# A nanobody against a helix and loop of a cytochrome c biogenesis protein

This site on a cytochrome c biogenesis protein from Burkholderiales posed a problem of mixed chemistry. Its helices placed acidic and basic side chains beside small polar and nonpolar ones, and an adjoining loop added rings and exposed backbone. A binder had to cover the nonpolar surface without stranding the polar groups. All structures and binding effects here were computed, and only experiments could confirm them.

Target sequence: MPWLVVTTVGTAGDADRLARLAVEQRLTACAQIERIRSVYRWQGAVHEDAEFRVLFKTAADRVDALMEALRSTHPYALPALHALAVDKAEQAYAVWVHESTRDGGA

Starting nanobody (VHH): QVQLVESGGGLVRTGGSLRLSCAASGSISSIRVFKWYRQAPGLQREWIATINKDGLTYYASSVEGRFTGSRENEETVYLYLNNLEPEDTAVYYCEVWLEEGVEEYWGQGTQVTVSS

Numbering is sequential along each chain and follows no antibody scheme. Each trial was compared with the parent, the best design up to that point.

## CDR2 and its neighbors on the helical face

Trial 1 combined K35Y in CDR1 with Y58L and Y59I in CDR2, and was predicted to destabilize the complex. In the parent, K35 hydrogen-bonded to the backbone of target H74, Y58 lay against target A69, S72 and T73, and Y59 grazed target L21. The variant could not be placed reliably, so its contacts were unknown. Losing either the lysine's amine or the ring at 58 could have been responsible.

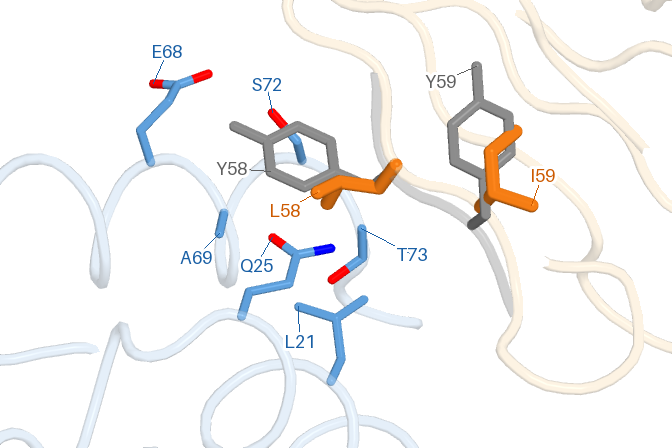
Y58L and Y59I are overlaid on the parent's pose near target L21, A69, S72 and T73, with old side chains gray, new ones orange and target residues blue. The close-ups each come from a single predicted structure, whose polar contacts are dashed; the text goes by what most predictions agree on, which may be fewer bonds.

In trial 2, the R32Y, N52R and Y58H variant lost predicted strength against the parent. R32 in CDR1 had bonded to the backbone of target R71, close to that residue's positive charge, and N52 in CDR2 had bonded to target E68. No dependable pose emerged. Although arginine complements glutamate in charge, it may have been too long for position 52, and histidine offered a smaller, more polar ring at 58.

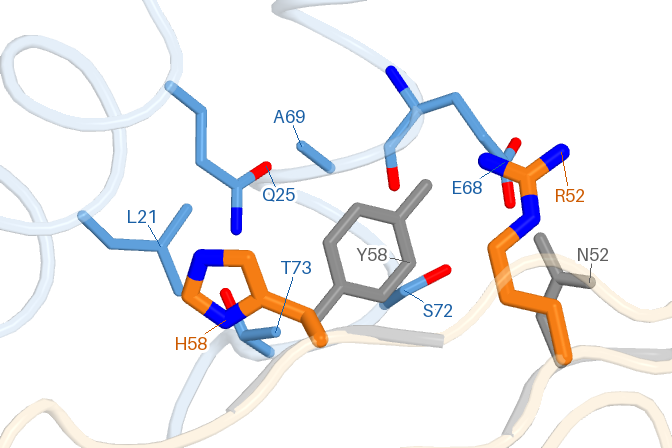
Y58H and N52R are overlaid on the parent's pose near target E68, A69, S72 and T73.

For V33F, Y58L and V102F in trial 3, predicted binding was down. V33 in CDR1 had rested on target S72, and V102 in CDR3 on target L78. The variant enlarged both while removing the ring at 58, and its position became uncertain. Crowding and lost coverage of the helix were both plausible causes.

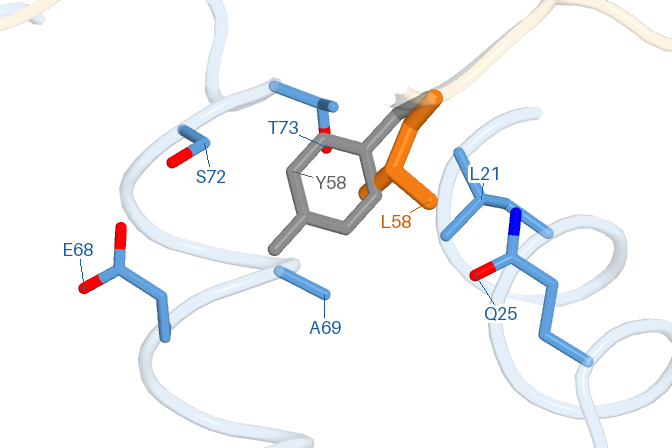
Y58L is overlaid on the parent's pose beside target A69, S72 and T73.

Trial 4, with K35R, Y58V and W97L, destabilized the modelled complex. W97 in CDR3 had spread across target P75, Y76 and A77. Two broad aromatic contacts thus gave way to smaller aliphatic side chains, while the donor to target H74 became bulkier. Without a credible pose, their effects could not be separated.

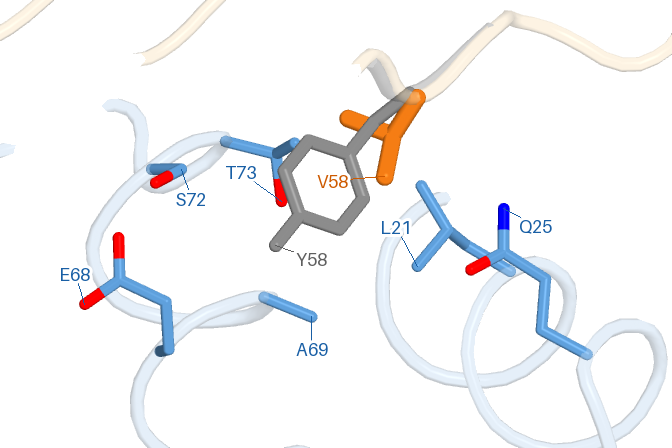
Y58V is overlaid on the parent's pose beside target A69, S72 and T73.

In trial 5, the R32Y, Y58F and W97H variant gained greatly in predicted strength over the parent. Y32 packed against target R71, giving up a backbone hydrogen bond but ending a close approach of two positive charges. F58 covered target A69, S72 and T73 as tyrosine had, without a hydroxyl to accommodate. H97 kept only target A77 among the tryptophan's partners. Elsewhere, binder E99 gained a backbone hydrogen bond to target R71, and binder D54 came near the like charge of target E68.

Relief of repulsion at position 32 was an attractive explanation, but none of the three mutations was tested alone, and R32Y had also been part of trial 2. All three were carried forward.

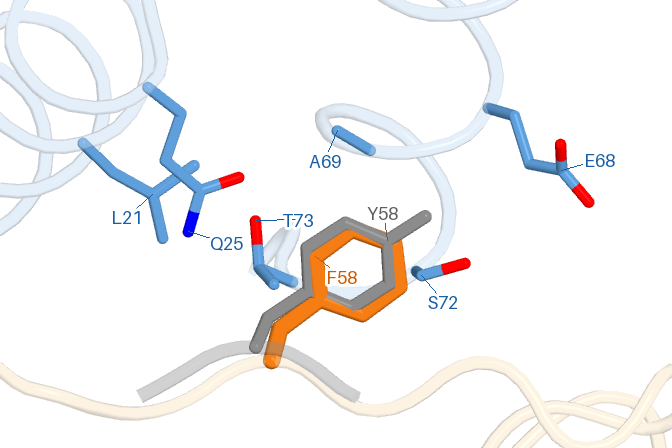
Y58F is shown with target L21, Q25, E68, A69, S72 and T73.

## Around target E68 and S72

For T50S in CDR2, trial 6, predicted binding was sharply up. Threonine had both packed against target S72 and hydrogen-bonded to its backbone. Serine kept the bond without the packing, and binder Y32 now reached target S72 as well. Since the mutation removed only a methyl group, that group had probably hindered close seating on the helix. T50S joined the parent.

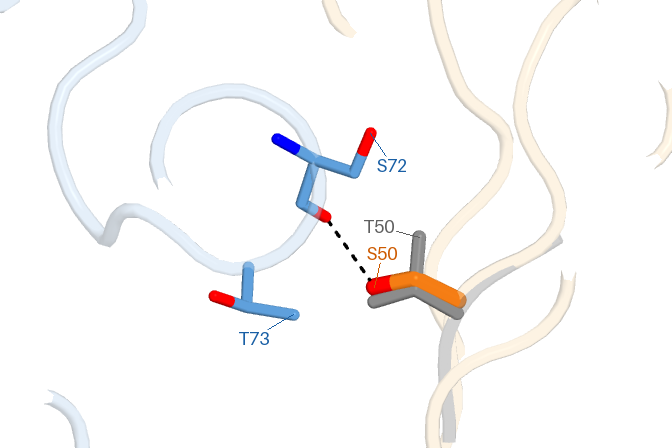
T50S is shown beside target S72 and T73.

N52I, in trial 7, was predicted to destabilize the complex severely. In this parent, N52 hydrogen-bonded to both target E68 and S72. Isoleucine is similar in size, but its side chain can make neither bond, and the variant had no well-defined placement. This single mutation suggested that the amide was an important partner for those polar groups.

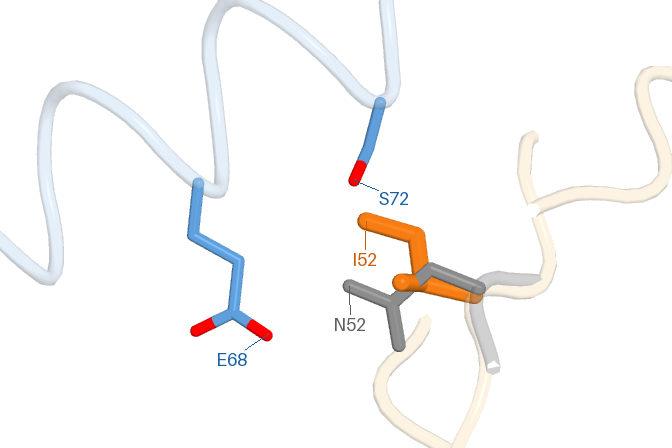
N52I is overlaid on the parent's pose near target E68 and S72.

In trial 8, the F58Q variant lost much of the parent's predicted strength. The phenyl ring had covered target A69, S72 and T73, whose short side chains leave room for a flat group. No trustworthy pose was found with glutamine, which was probably too polar and flexible to replace that surface.

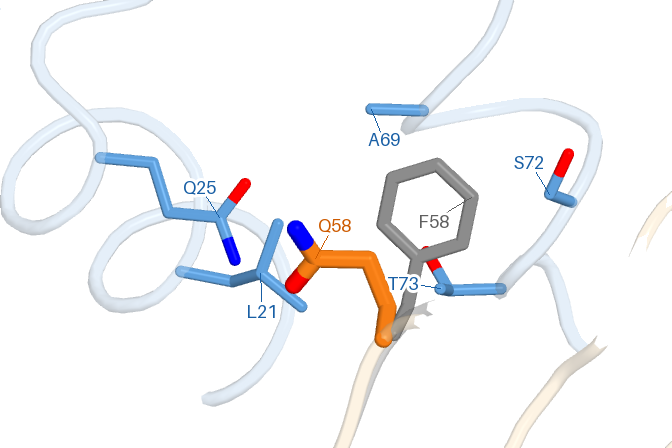
F58Q is overlaid on the parent's pose near target A69, S72 and T73.

For N52I, L56F and G101I in trial 9, computed binding was far down. L56 in CDR2 had leaned on target E68, and G101 in CDR3 had only brushed target A77 and L78. The new contacts could not be established. N52I alone had already caused a large loss, so little could be learned about added bulk at 56 or 101.

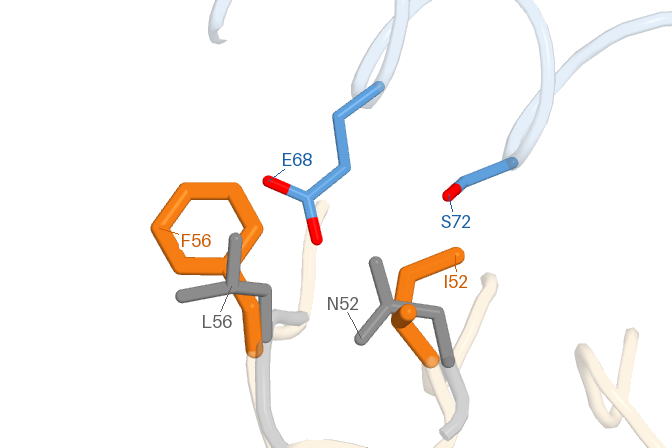
L56F and N52I are overlaid on the parent's pose near target E68 and S72.

Trial 10 joined F58Y to the CDR3 mutations E99P and E103D, and destabilized the modelled complex. Y58 covered the same helix residues as phenylalanine, P99 retained the backbone bond to target R71, and D103, like the glutamate, skimmed target A77. The differences lay elsewhere: binder Y32 gained a hydrogen bond to target E68 but left target S72, and binder L56 lost its packing on target E68. The restored hydroxyl or the rigid proline may have shifted the fit, and the extra hydrogen bond evidently did not compensate.

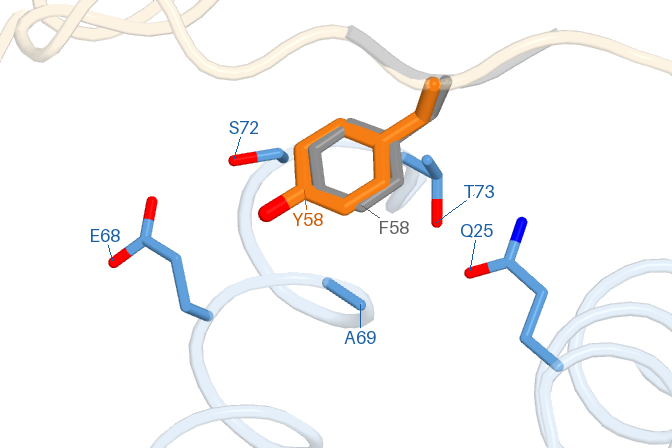
F58Y is shown with target Q25, E68, A69, S72 and T73.

In trial 11, the L56V, F58L and H97L variant fell far below the parent in predicted strength. L56 had contacted target E68, F58 had covered the helix, and H97 in this parent had met both target Y76 and A77. The variant lacked a reliable pose. Shortening one side chain and removing two rings probably cost packing on helix and loop alike, in unknown shares.

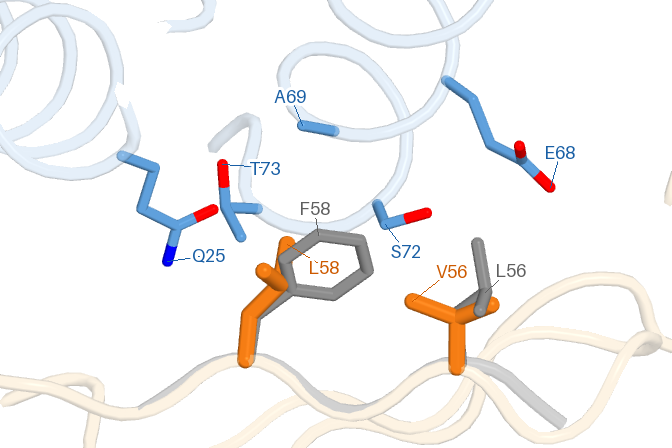
F58L and L56V are overlaid on the parent's pose near target E68, A69, S72 and T73.

## CDR1 and CDR3 along the target loop

For K35P in trial 12, predicted binding was steeply down. Proline removed the amine that had reached the backbone of target H74, and no convincing complex was obtained. It also restricts the binder's own backbone and lacks an amide hydrogen, so the loss could have reflected a disturbed nanobody fold as well as the missing bond.

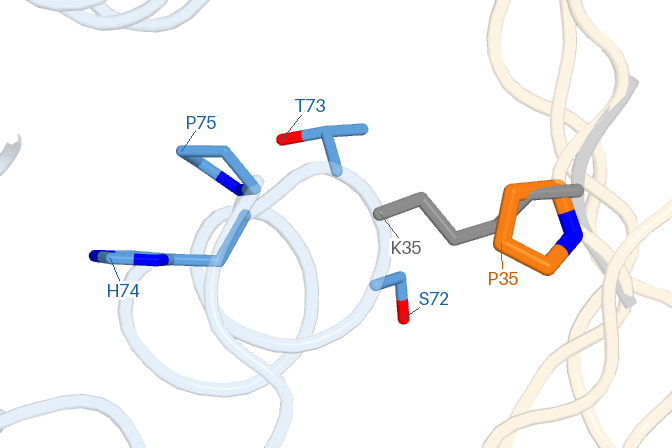
K35P is overlaid on the parent's pose near target S72, T73, H74 and P75.

Trial 13, with Y32K, H97R and E104S, was predicted to destabilize the complex greatly. Y32 had lain against target R71 and S72, H97 against target Y76 and A77, and E104 in CDR3 at the fringe of target P75 and A77. The variant's placement was unresolved. Two rings had become flexible cations, and lysine at 32 may have revived the repulsion with target R71.

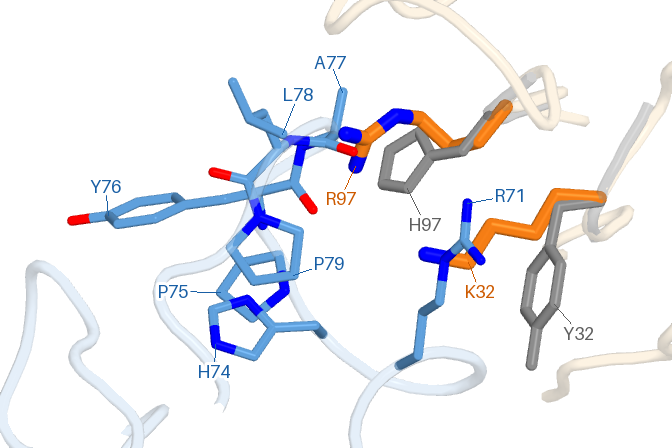
H97R and Y32K are overlaid on the parent's pose near target R71, P75, Y76 and A77.

In trial 14, the V102I variant kept roughly the predicted strength of the parent. Both valine and isoleucine packed against target W42 and L78. This nonpolar patch apparently had room for another carbon but offered no clear return for it, and the parent kept valine.

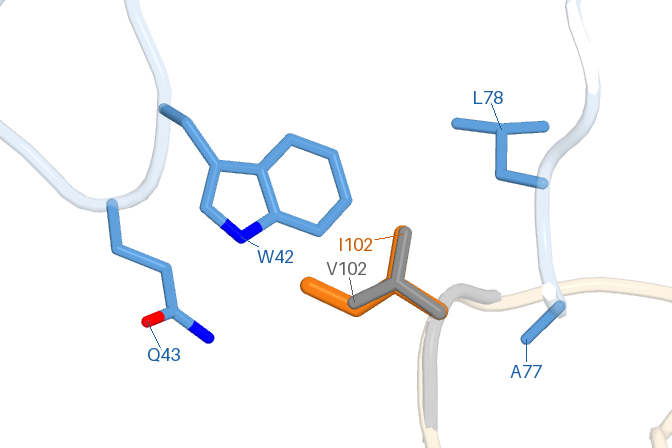
V102I is shown with target W42, Q43, A77 and L78.

For L98F in trial 15, predicted binding was flat. Either side chain at this CDR3 position made only glancing contact with target R71, which probably explained the tolerance. Binder E104 gained packing against target A77 without evident benefit, and the mutation was not carried forward.

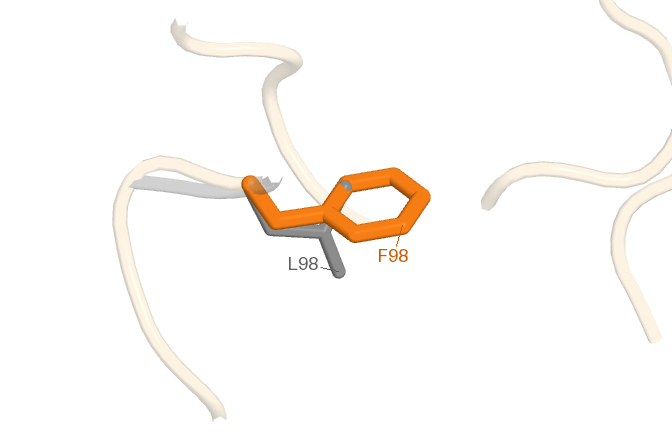
L98F is shown with no target residue near enough to be drawn.

## CDR2 at the end of the target helix

Trial 16 combined S50V, N52P and L98I, and strongly destabilized the modelled complex. The first two mutations removed the side chains that hydrogen-bonded to target S72 and E68, while the third altered a marginal contact with target R71. No pose could be assigned with confidence. The CDR2 pair was the likelier cause, since valine also restored threonine-like branching and proline constrained the backbone.

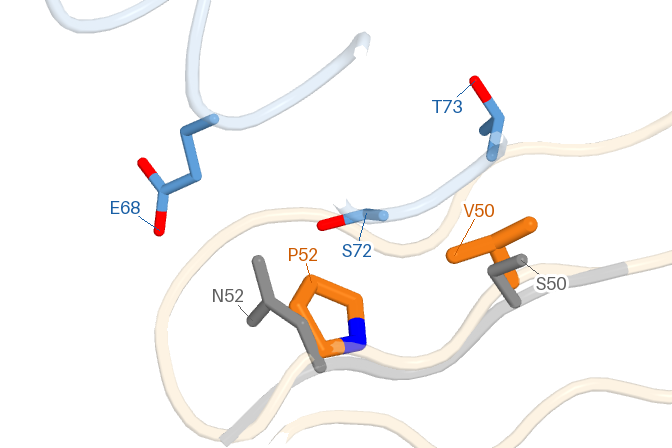
S50V and N52P are overlaid on the parent's pose near target E68, S72 and T73.

In trial 17, the S50A, Y59E and E99K variant lost predicted strength against the parent. A50 lacked serine's bond to the backbone of target S72 and only grazed target S72 and T73. E59 made no consistent contact where tyrosine had brushed target L21, and K99 preserved the backbone bond to target R71. The missing hydroxyl at 50 was the clearest change, suggesting that small size was not enough, although the altered charges could also have contributed.

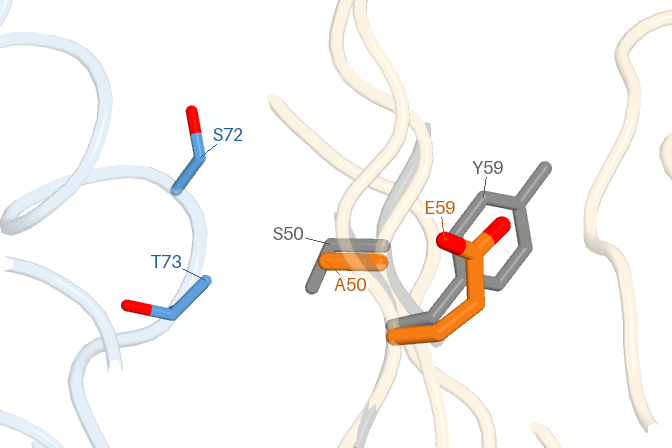
S50A and Y59E are shown with target S72 and T73.

## The whole interface

The best design was the one from trial 6, carrying R32Y, T50S, Y58F and W97H. It was predicted to bind far better than the starting nanobody, and its interface was modelled with confidence.

Final sequence: QVQLVESGGGLVRTGGSLRLSCAASGSISSIYVFKWYRQAPGLQREWIASINKDGLTFYASSVEGRFTGSRENEETVYLYLNNLEPEDTAVYYCEVHLEEGVEEYWGQGTQVTVSS

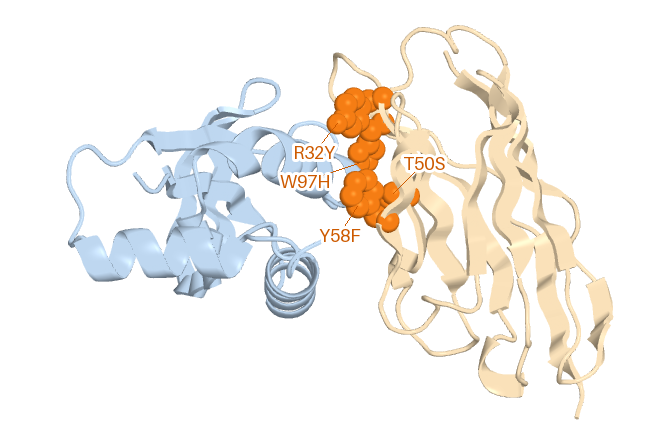
The final complex is shown with the target pale blue, the binder pale orange and side chains that differ from the start as orange spheres.

The predictions favored compact hydrogen-bonding side chains beside an aromatic ring on the target helix. The firmest evidence lay in binder CDR2: serine at 50 for the backbone of target S72, asparagine at 52 for target E68 and S72, and phenylalanine at 58 across target A69, S72 and T73. The preference for phenylalanine over tyrosine rested only on combined mutations, as did the support for binder Y32 against target R71 and binder H97 against target Y76 and A77.

Around this core, the favored design kept binder K35 as a donor to target H74 and an aliphatic residue at 102, where valine and isoleucine served about equally against target W42 and L78. Binder V33 rested on target S72, L56 on target E68, and framework W47, never mutated, on target R17, L21 and T73. The backbone bond from binder position 99 survived different side chains, and the like-charge approach of binder D54 to target E68 remained untested.

The predictions argued against threonine's extra methyl at 50, isoleucine at 52, glutamine at 58 and proline at 35. Less directly, they discouraged removing the hydroxyl at 50, making 58 aliphatic, or placing a positive charge at 32 beside target R71.